# Designing a minibinder against a Hydrogenophaga FecR domain protein

The target is a FecR domain-containing protein from Hydrogenophaga. The site lies mainly along two of its strands, S138 to V142 and D146 to T151, and the loops beside them. In what follows, structures and effects on binding are all computed, and none is measured.

Target sequence: MRALIALSLALGLSSISSLSTAQSVLPESSRIGTFKQVEGEAWVGPAASRRTASSGDGVQVSDRLTTGKAGAATITLKDGTILTMGPDTAMDLSQFAFDSTTQEGNFLLDLLQGSVRVVTGLLGKVNPELFKVKTPTSVVGVRGTDFIVETEAAR

Starting binder sequence: MEYIVIEPKGGIEPVVSELGEDYVVFISGNTRVYIFLSSLDNLDLDRYSEEEREEILRRLRRNFRYRFR

Folding the sequences together gives this model.
């Protein structure tokens, strides 16, 4: 008498419920960009009421962004511009307007001290003359895709 | 073609002060601007000698369209 031995081996792979879905809240309509990565200490918000910055936090026009002496931060703007702040950096997002339909807009970053690497998005590629970084001694416009601006504070 | 426009607030014209392997540095007052040369058209500096890099620097100086102030 040959009994058919049912091989019940198909049960280990059932529920792969590896839910790494702890996704954070989506931004509000006033957001012009998002912190992608923060190392060390960084702060964001109106100059008079800054808060600590973390990955996923939104940024708005007129926000001041700062990093500590060992800090760094990466911010992605809505036009795809990537800003990477070096240590001991303070900067203001003074102007940002970008209409993805007409590709019109402008950008003014006021670098008060420290350093920022800029990888331009659509605004800087289409309207480079309207994409500017201001420092205490200079206004910088670069018709390129990747550059660093570094400055010292005004006295 | 890519331009570099640096407008000094104190009327001091920026100068190219340094040519590295993959960037050029512009200085205006207390501001440094590092331009990665891979982001400029027709430039691949990784393969150039010191003499060739000096010529590339001369080309960059020629290609500016604005006076820096």
């Amino acid at each position: 008498m040959r009994a058919l031995i049912a091989l019940s081996l198909a049960l280990g792979l059932s529920s792969i419920s590896s839910l790494s879905t702890a996704q954070s809240v989506l931004p509000e309509s006033s957001r012009i960009g998002t912190f992608k990565q923060v190392e060390g200490e960084a702060w964001v918000g109106p100059a008079a009421s800054r808060r600590t910055a973390s990955s996923g936090d939104g940024v708005q026009v007129s926000d001041r962004l700062t990093t500590g002496k060992a800090g760094a931060a990466t911010i992605t703007l809505k036009d795809g511009t990537i800003l990477t702040m070096g240590p001991d950096t303070a900067m203001d997002l003074s102007q940002f307007a970008f209409d993805s339909t007409t590709q019109e807009g402008n950008f003014l970053l006021d670098l008060l001290q420290g350093s920022v690497r800029v990888v331009t998005g659509l605004l800087g590629k289409v309207n480079p003359e309207l994409f500017k970084v201001k420092t205490p001694t200079s206004v910088v416009g670069v018709r390129g895709t990747d550059f660093i601006v570094e400055t010292e504070a005004a006295r | 073609m890519e331009y570099i426009v640096i407008e000094p607030k104190g009327g001091i014209e920026p100068v190219v002060s340094e040519l590295g392997e993959d960037y050029v540095v512009f200085i205006s007052g207390n501001t440094r601007v590092y331009i990665f040369l891979s982001s400029l058209d027709n430039l691949d500096l990784d393969r150039y000698s010191e003499e060739e890099r000096e010529e590339i620097l001369r080309r960059l100086r020629r290609n500016f369209r604005y006076r820096f102030r």

The 69-residue binder pairs its first strand with target V139 and G141, and its fourth with target I148 and E150. Residues numbered above 100 belong to the target, and the rest to the binder. Each mutant is compared with the working design, the best one so far.

1. What does T31H do to the starting design? Predicted affinity decreases. T31, on the binder's fourth strand, hydrogen-bonds to target T135, T137 and T151 and rests against T135 and S138. With histidine, no reliable complex emerges. A ring is probably too bulky for a spot where a small hydroxyl side chain fits among three threonines.

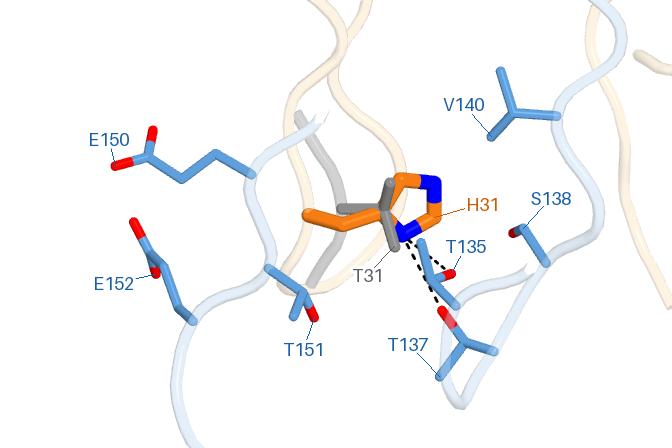
T31H near target T135, T137 and T151, with the old side chain gray, the new one orange and target residues blue. Only one of the repeated predictions is pictured each time, with dashes for its possible hydrogen bonds; the text follows the consensus of the predictions, so the two can differ.

2. How does N30T+T31Q+R32K fare? It lowers predicted affinity. Loop residue N30 hydrogen-bonds to target T137, T151 and the E152 backbone, while R32 pairs with the E150 backbone. The mutant has no dependable bound position to compare. The longer side chain at 31 is a plausible cause, but the three changes cannot be separated.

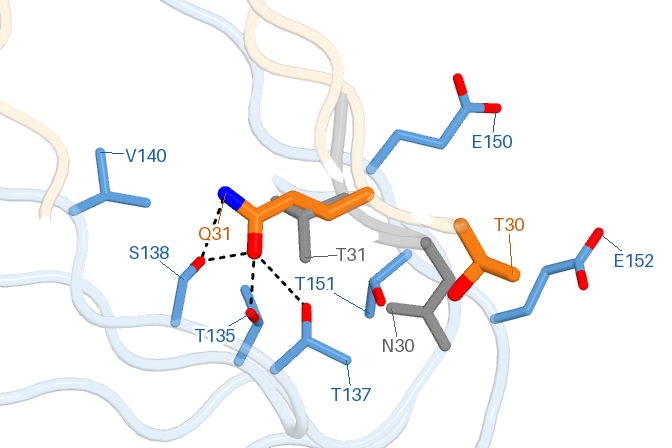
T31Q and N30T beside target T135, T137, T151 and E152.

3. What follows from K9Q, in the loop after the first strand? Predicted affinity holds steady. K9 sits near the like charge of target K134, but also lies against K134, P136, T137 and S138 and hydrogen-bonds to the T135 backbone. Glutamine keeps only the packing and backbone pairing with T137. Relief from repulsion may offset the lost contacts.

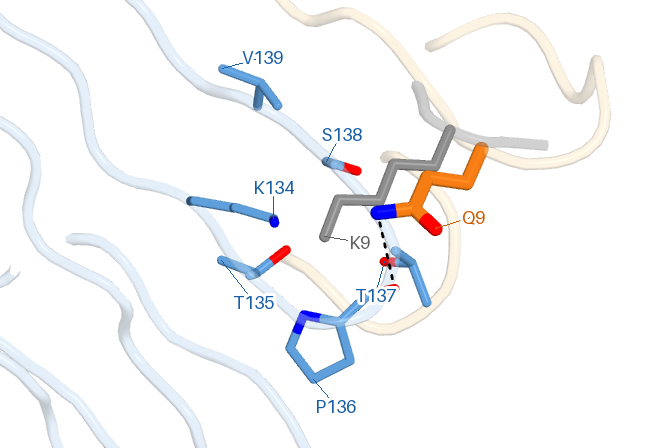
K9Q alongside target residues K134 to V139.

4. What is the effect of R32Q? There is no appreciable shift in predicted affinity. Both residues make the same backbone hydrogen bond with target E150. Arginine forms no salt bridge there, which may be why its charge is dispensable.

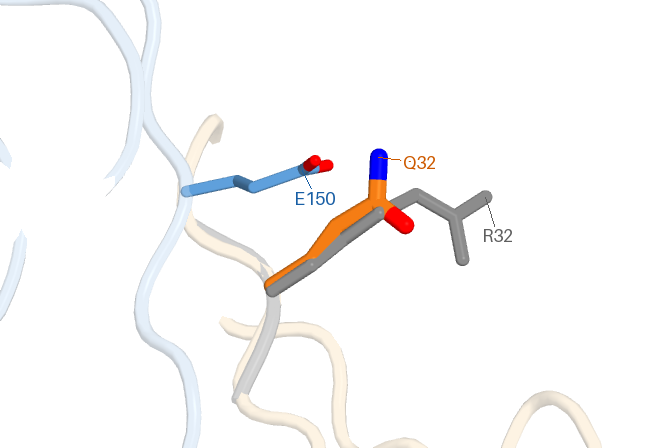
R32Q next to target E150.

5. What happens with E2F, near the binder's N-terminus? Predicted affinity stays about level. Glutamate lies against target R143, whereas phenylalanine lies against G144. Elsewhere, I6 loses touch with target V140, and K9 with P136. The ring appears to exchange one peripheral contact for another.

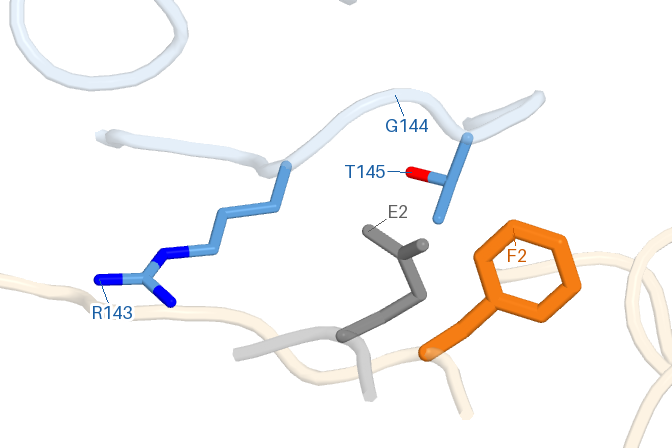
E2F near target R143, G144 and T145.

6. How does the first strand respond to P8Q? Predicted affinity is essentially unchanged. Proline and glutamine both only graze target T137 and S138, so this side chain probably contributes little. I6 again slips off target V140 at no evident cost.

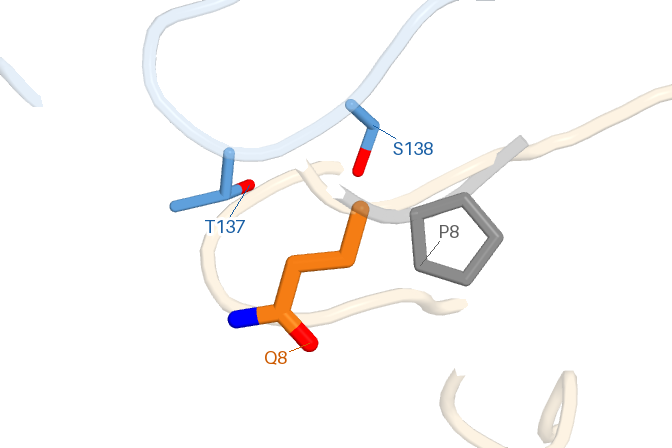
P8Q beside target T137 and S138.

7. What about T31I? Predicted affinity falls, and the binder has no convincing placement on the target. Isoleucine keeps threonine's branched shape but is larger and has no hydroxyl. It presumably crowds target T135, T137 and T151 while giving their polar groups nothing to bond with.

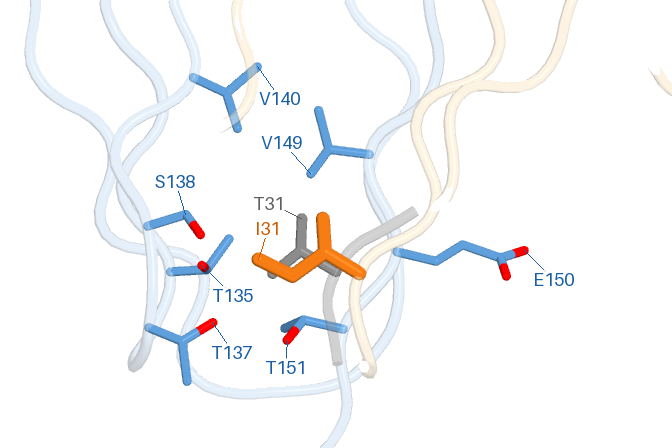
T31I among target T135, T137, S138 and T151.

8. What does I35M do on the fourth strand? It leaves predicted affinity much as it was. Methionine packs against target V142 just as isoleucine does, suggesting that this hydrophobic contact accepts more than one shape.

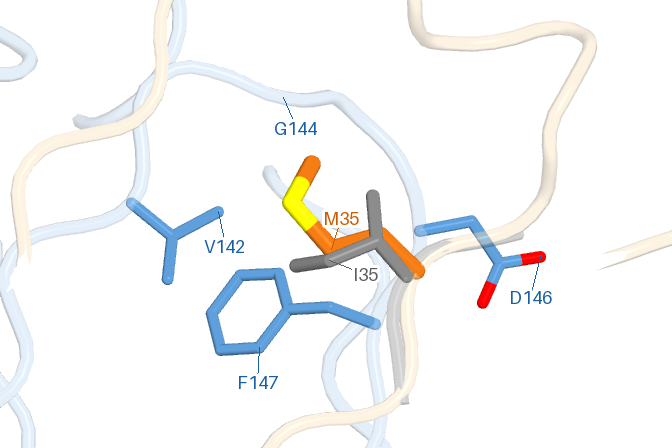
I35M near target V142 and F147.

9. And V33M, two positions back along the same strand? Here predicted affinity decreases. V33 sits against target V140, and the mutant yields no trustworthy complex. Valine is compact and well suited to strands, and the space probably cannot hold a longer side chain.

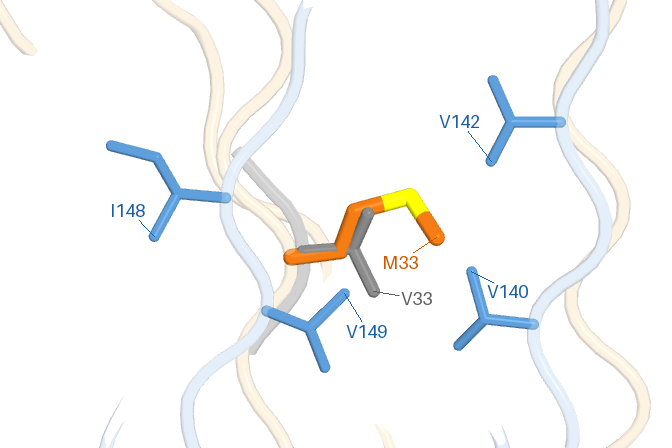
V33M near target V140, V142 and V149.

10. What comes of Y34R, between those two positions? Predicted affinity increases greatly, and this mutant becomes the working design. Arginine keeps tyrosine's backbone pairing and packing with target I148, but gives up its hydrogen bond and packing with E150. R32 now rests on E150, S39 gains a backbone hydrogen bond with target T145, and I6 leaves V140. A positive charge may suit a strand bearing D146 and E150, but no salt bridge appears, and the contacts only partly explain so large a gain.

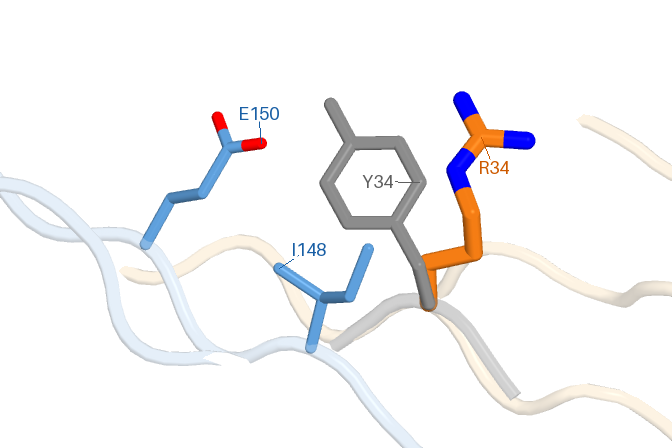
Y34R beside target I148 and E150.

11. With R34 in place, what does Y3E do? Predicted affinity drops. Glutamate retains this N-terminal position's backbone hydrogen bond with target R143 and even adds packing against it, without forming a salt bridge. These contacts do not account for the decrease.

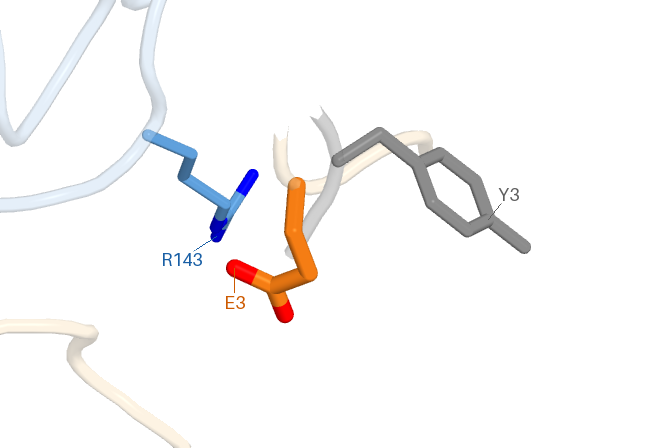
Y3E next to target R143.

12. How does Y23T+T31V+L40E compare? The combination decreases predicted affinity. Position 23, on the third strand, makes no lasting target contact either way. V31 still touches target T135 but loses all of threonine's hydrogen bonds, and E40, in the first helix, loses leucine's faint contact with V142, R143 and G144. S28 also loses its hydrogen bonds to target T137 and S138, while I6 regains V140. Since valine is about threonine's size, the missing hydroxyl is a suspect, though the other changes may share the blame.

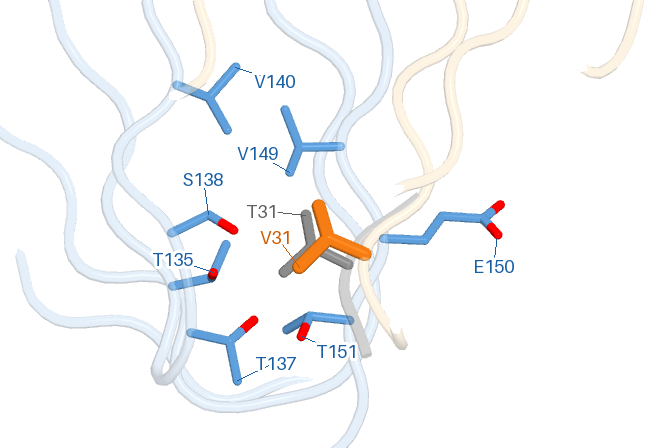
T31V among target T135, T137, S138 and T151.

13. What does L43E do in the loop after the first helix? Predicted affinity barely moves, so the change is not kept. Neither residue has a stable contact with the target. Elsewhere, I6 regains target V140 and T31 loses its hydrogen bond to T151, with no apparent net effect.

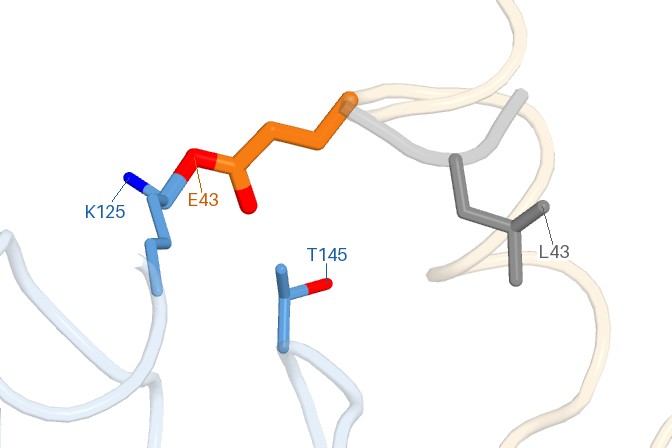
L43E with target K125 and T145, the old binder overlaid on the new pose.

14. What is the result of L40Q alone? A decrease in predicted affinity. Leucine only brushes target V142, R143 and G144, and glutamine makes no persistent contact. Neighboring S39 loses its backbone hydrogen bond and packing with target T145, and T31 loses its bond to T151. Leucine may help seat the helix against the target's loop, which would also fit the mutant containing L40E.

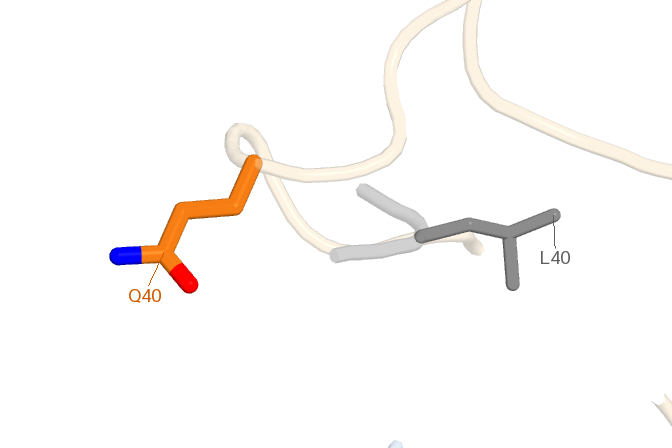
L40Q, with the old binder overlaid on the new pose and no target residue near enough to draw.

15. Where does T31S leave the design? Predicted affinity is about the same, and threonine stays. Serine preserves the hydrogen bonds to target T135, T137 and T151 and the packing on T135, losing only the packing on S138. Taken with the other variants at 31, this suggests that small size and a hydroxyl matter, while the methyl group is optional.

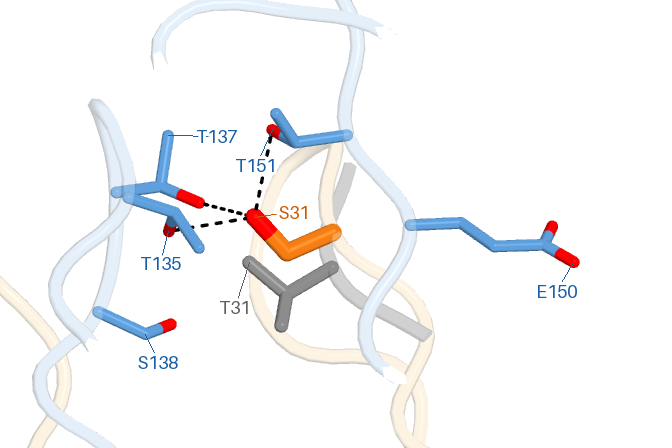
T31S near target T135, T137 and T151, the old binder overlaid on the new pose.

16. What does M1E+K9L+S28V bring? Predicted affinity increases, and all three changes enter the working design. M1 has no regular target contact, whereas E1 forms a salt bridge with target R143. L9 removes the like charge near K134, keeps the backbone pairing with T137 and packs along T137, S138 and V139, though the bond to the T135 backbone goes. On the third strand, V28 trades serine's hydrogen bonds to S138 for packing against it. N30 loses a backbone bond to T137, and T31 its packing on S138. Since K9Q removed the same charge to no benefit, nonpolar packing or the salt bridge may be responsible, but no change is isolated.

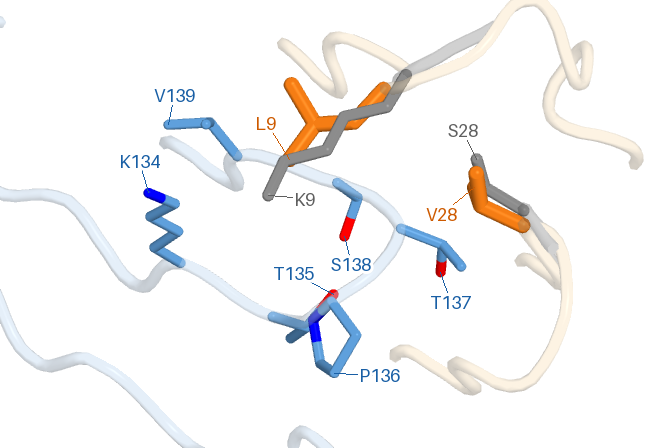
K9L and S28V along target residues K134 to V139.

17. What does L43E do on this background? This time predicted affinity rises, and the change is kept. Position 43 still has no steady contact with the target. I12 gains packing on target T137, while E1 loses its salt bridge with R143 and N30 its backbone pairing with E152. The contacts do not explain the gain, and the earlier neutral result suggests that it depends on the surrounding sequence.

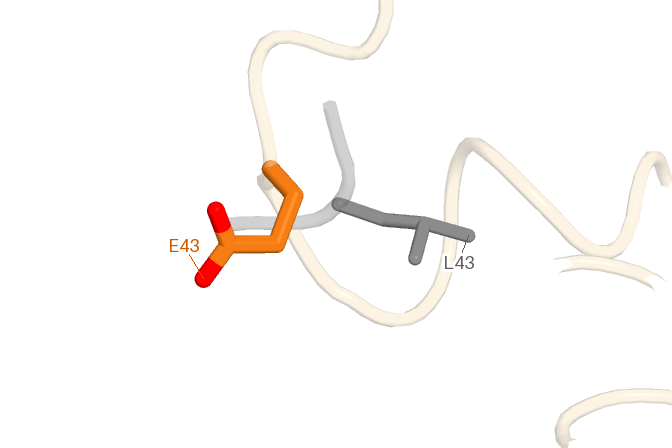
L43E, with the old binder overlaid on the new pose and no target residue within drawing range.

The best design overall carries M1E+K9L+S28V+Y34R+L43E. Its predicted affinity is far higher than that of the starting design, and its interface is modelled with confidence.

Final binder sequence: EEYIVIEPLGGIEPVVSELGEDYVVFIVGNTRVRIFLSSLDNEDLDRYSEEEREEILRRLRRNFRYRFR

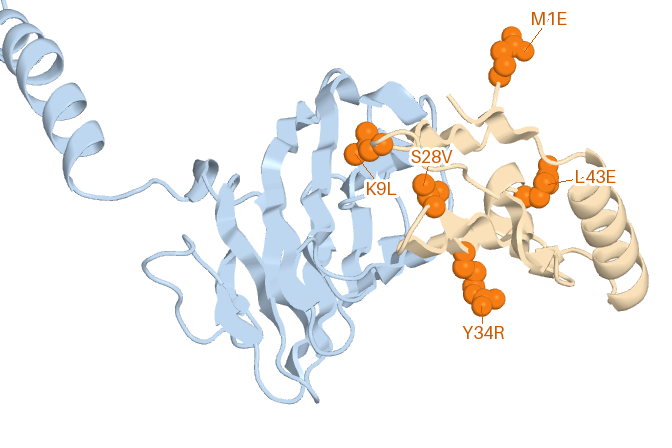
The whole final complex, with the target pale blue, the binder pale orange and side chains that differ from the start as orange spheres.

For this target, the predictions favor a binder that pairs its backbone along both strands of the site. Binder positions 3, 5, 7 and 9 bond to target R143, G141, V139 and T137, and positions 32, 34 and 36 to E150, I148 and D146.

Among side chains, they favor threonine or serine at 31, facing target T135, T137 and T151, and compact valine at 33, against V140 and V149. Position 35 takes isoleucine or methionine against V142. Arginine at 34, over I148, gives the largest predicted gain. F36, never varied, covers target R117, D146 and I148, while S39 and leucine at 40 meet T145. Leucine at 9, valine at 28 and glutamate at 1 are supported only as a group, and glutamate at 43 only in their company.

The predictions argue against larger or hydroxyl-free residues at 31, methionine at 33, glutamate in place of Y3 and polar replacements for L40.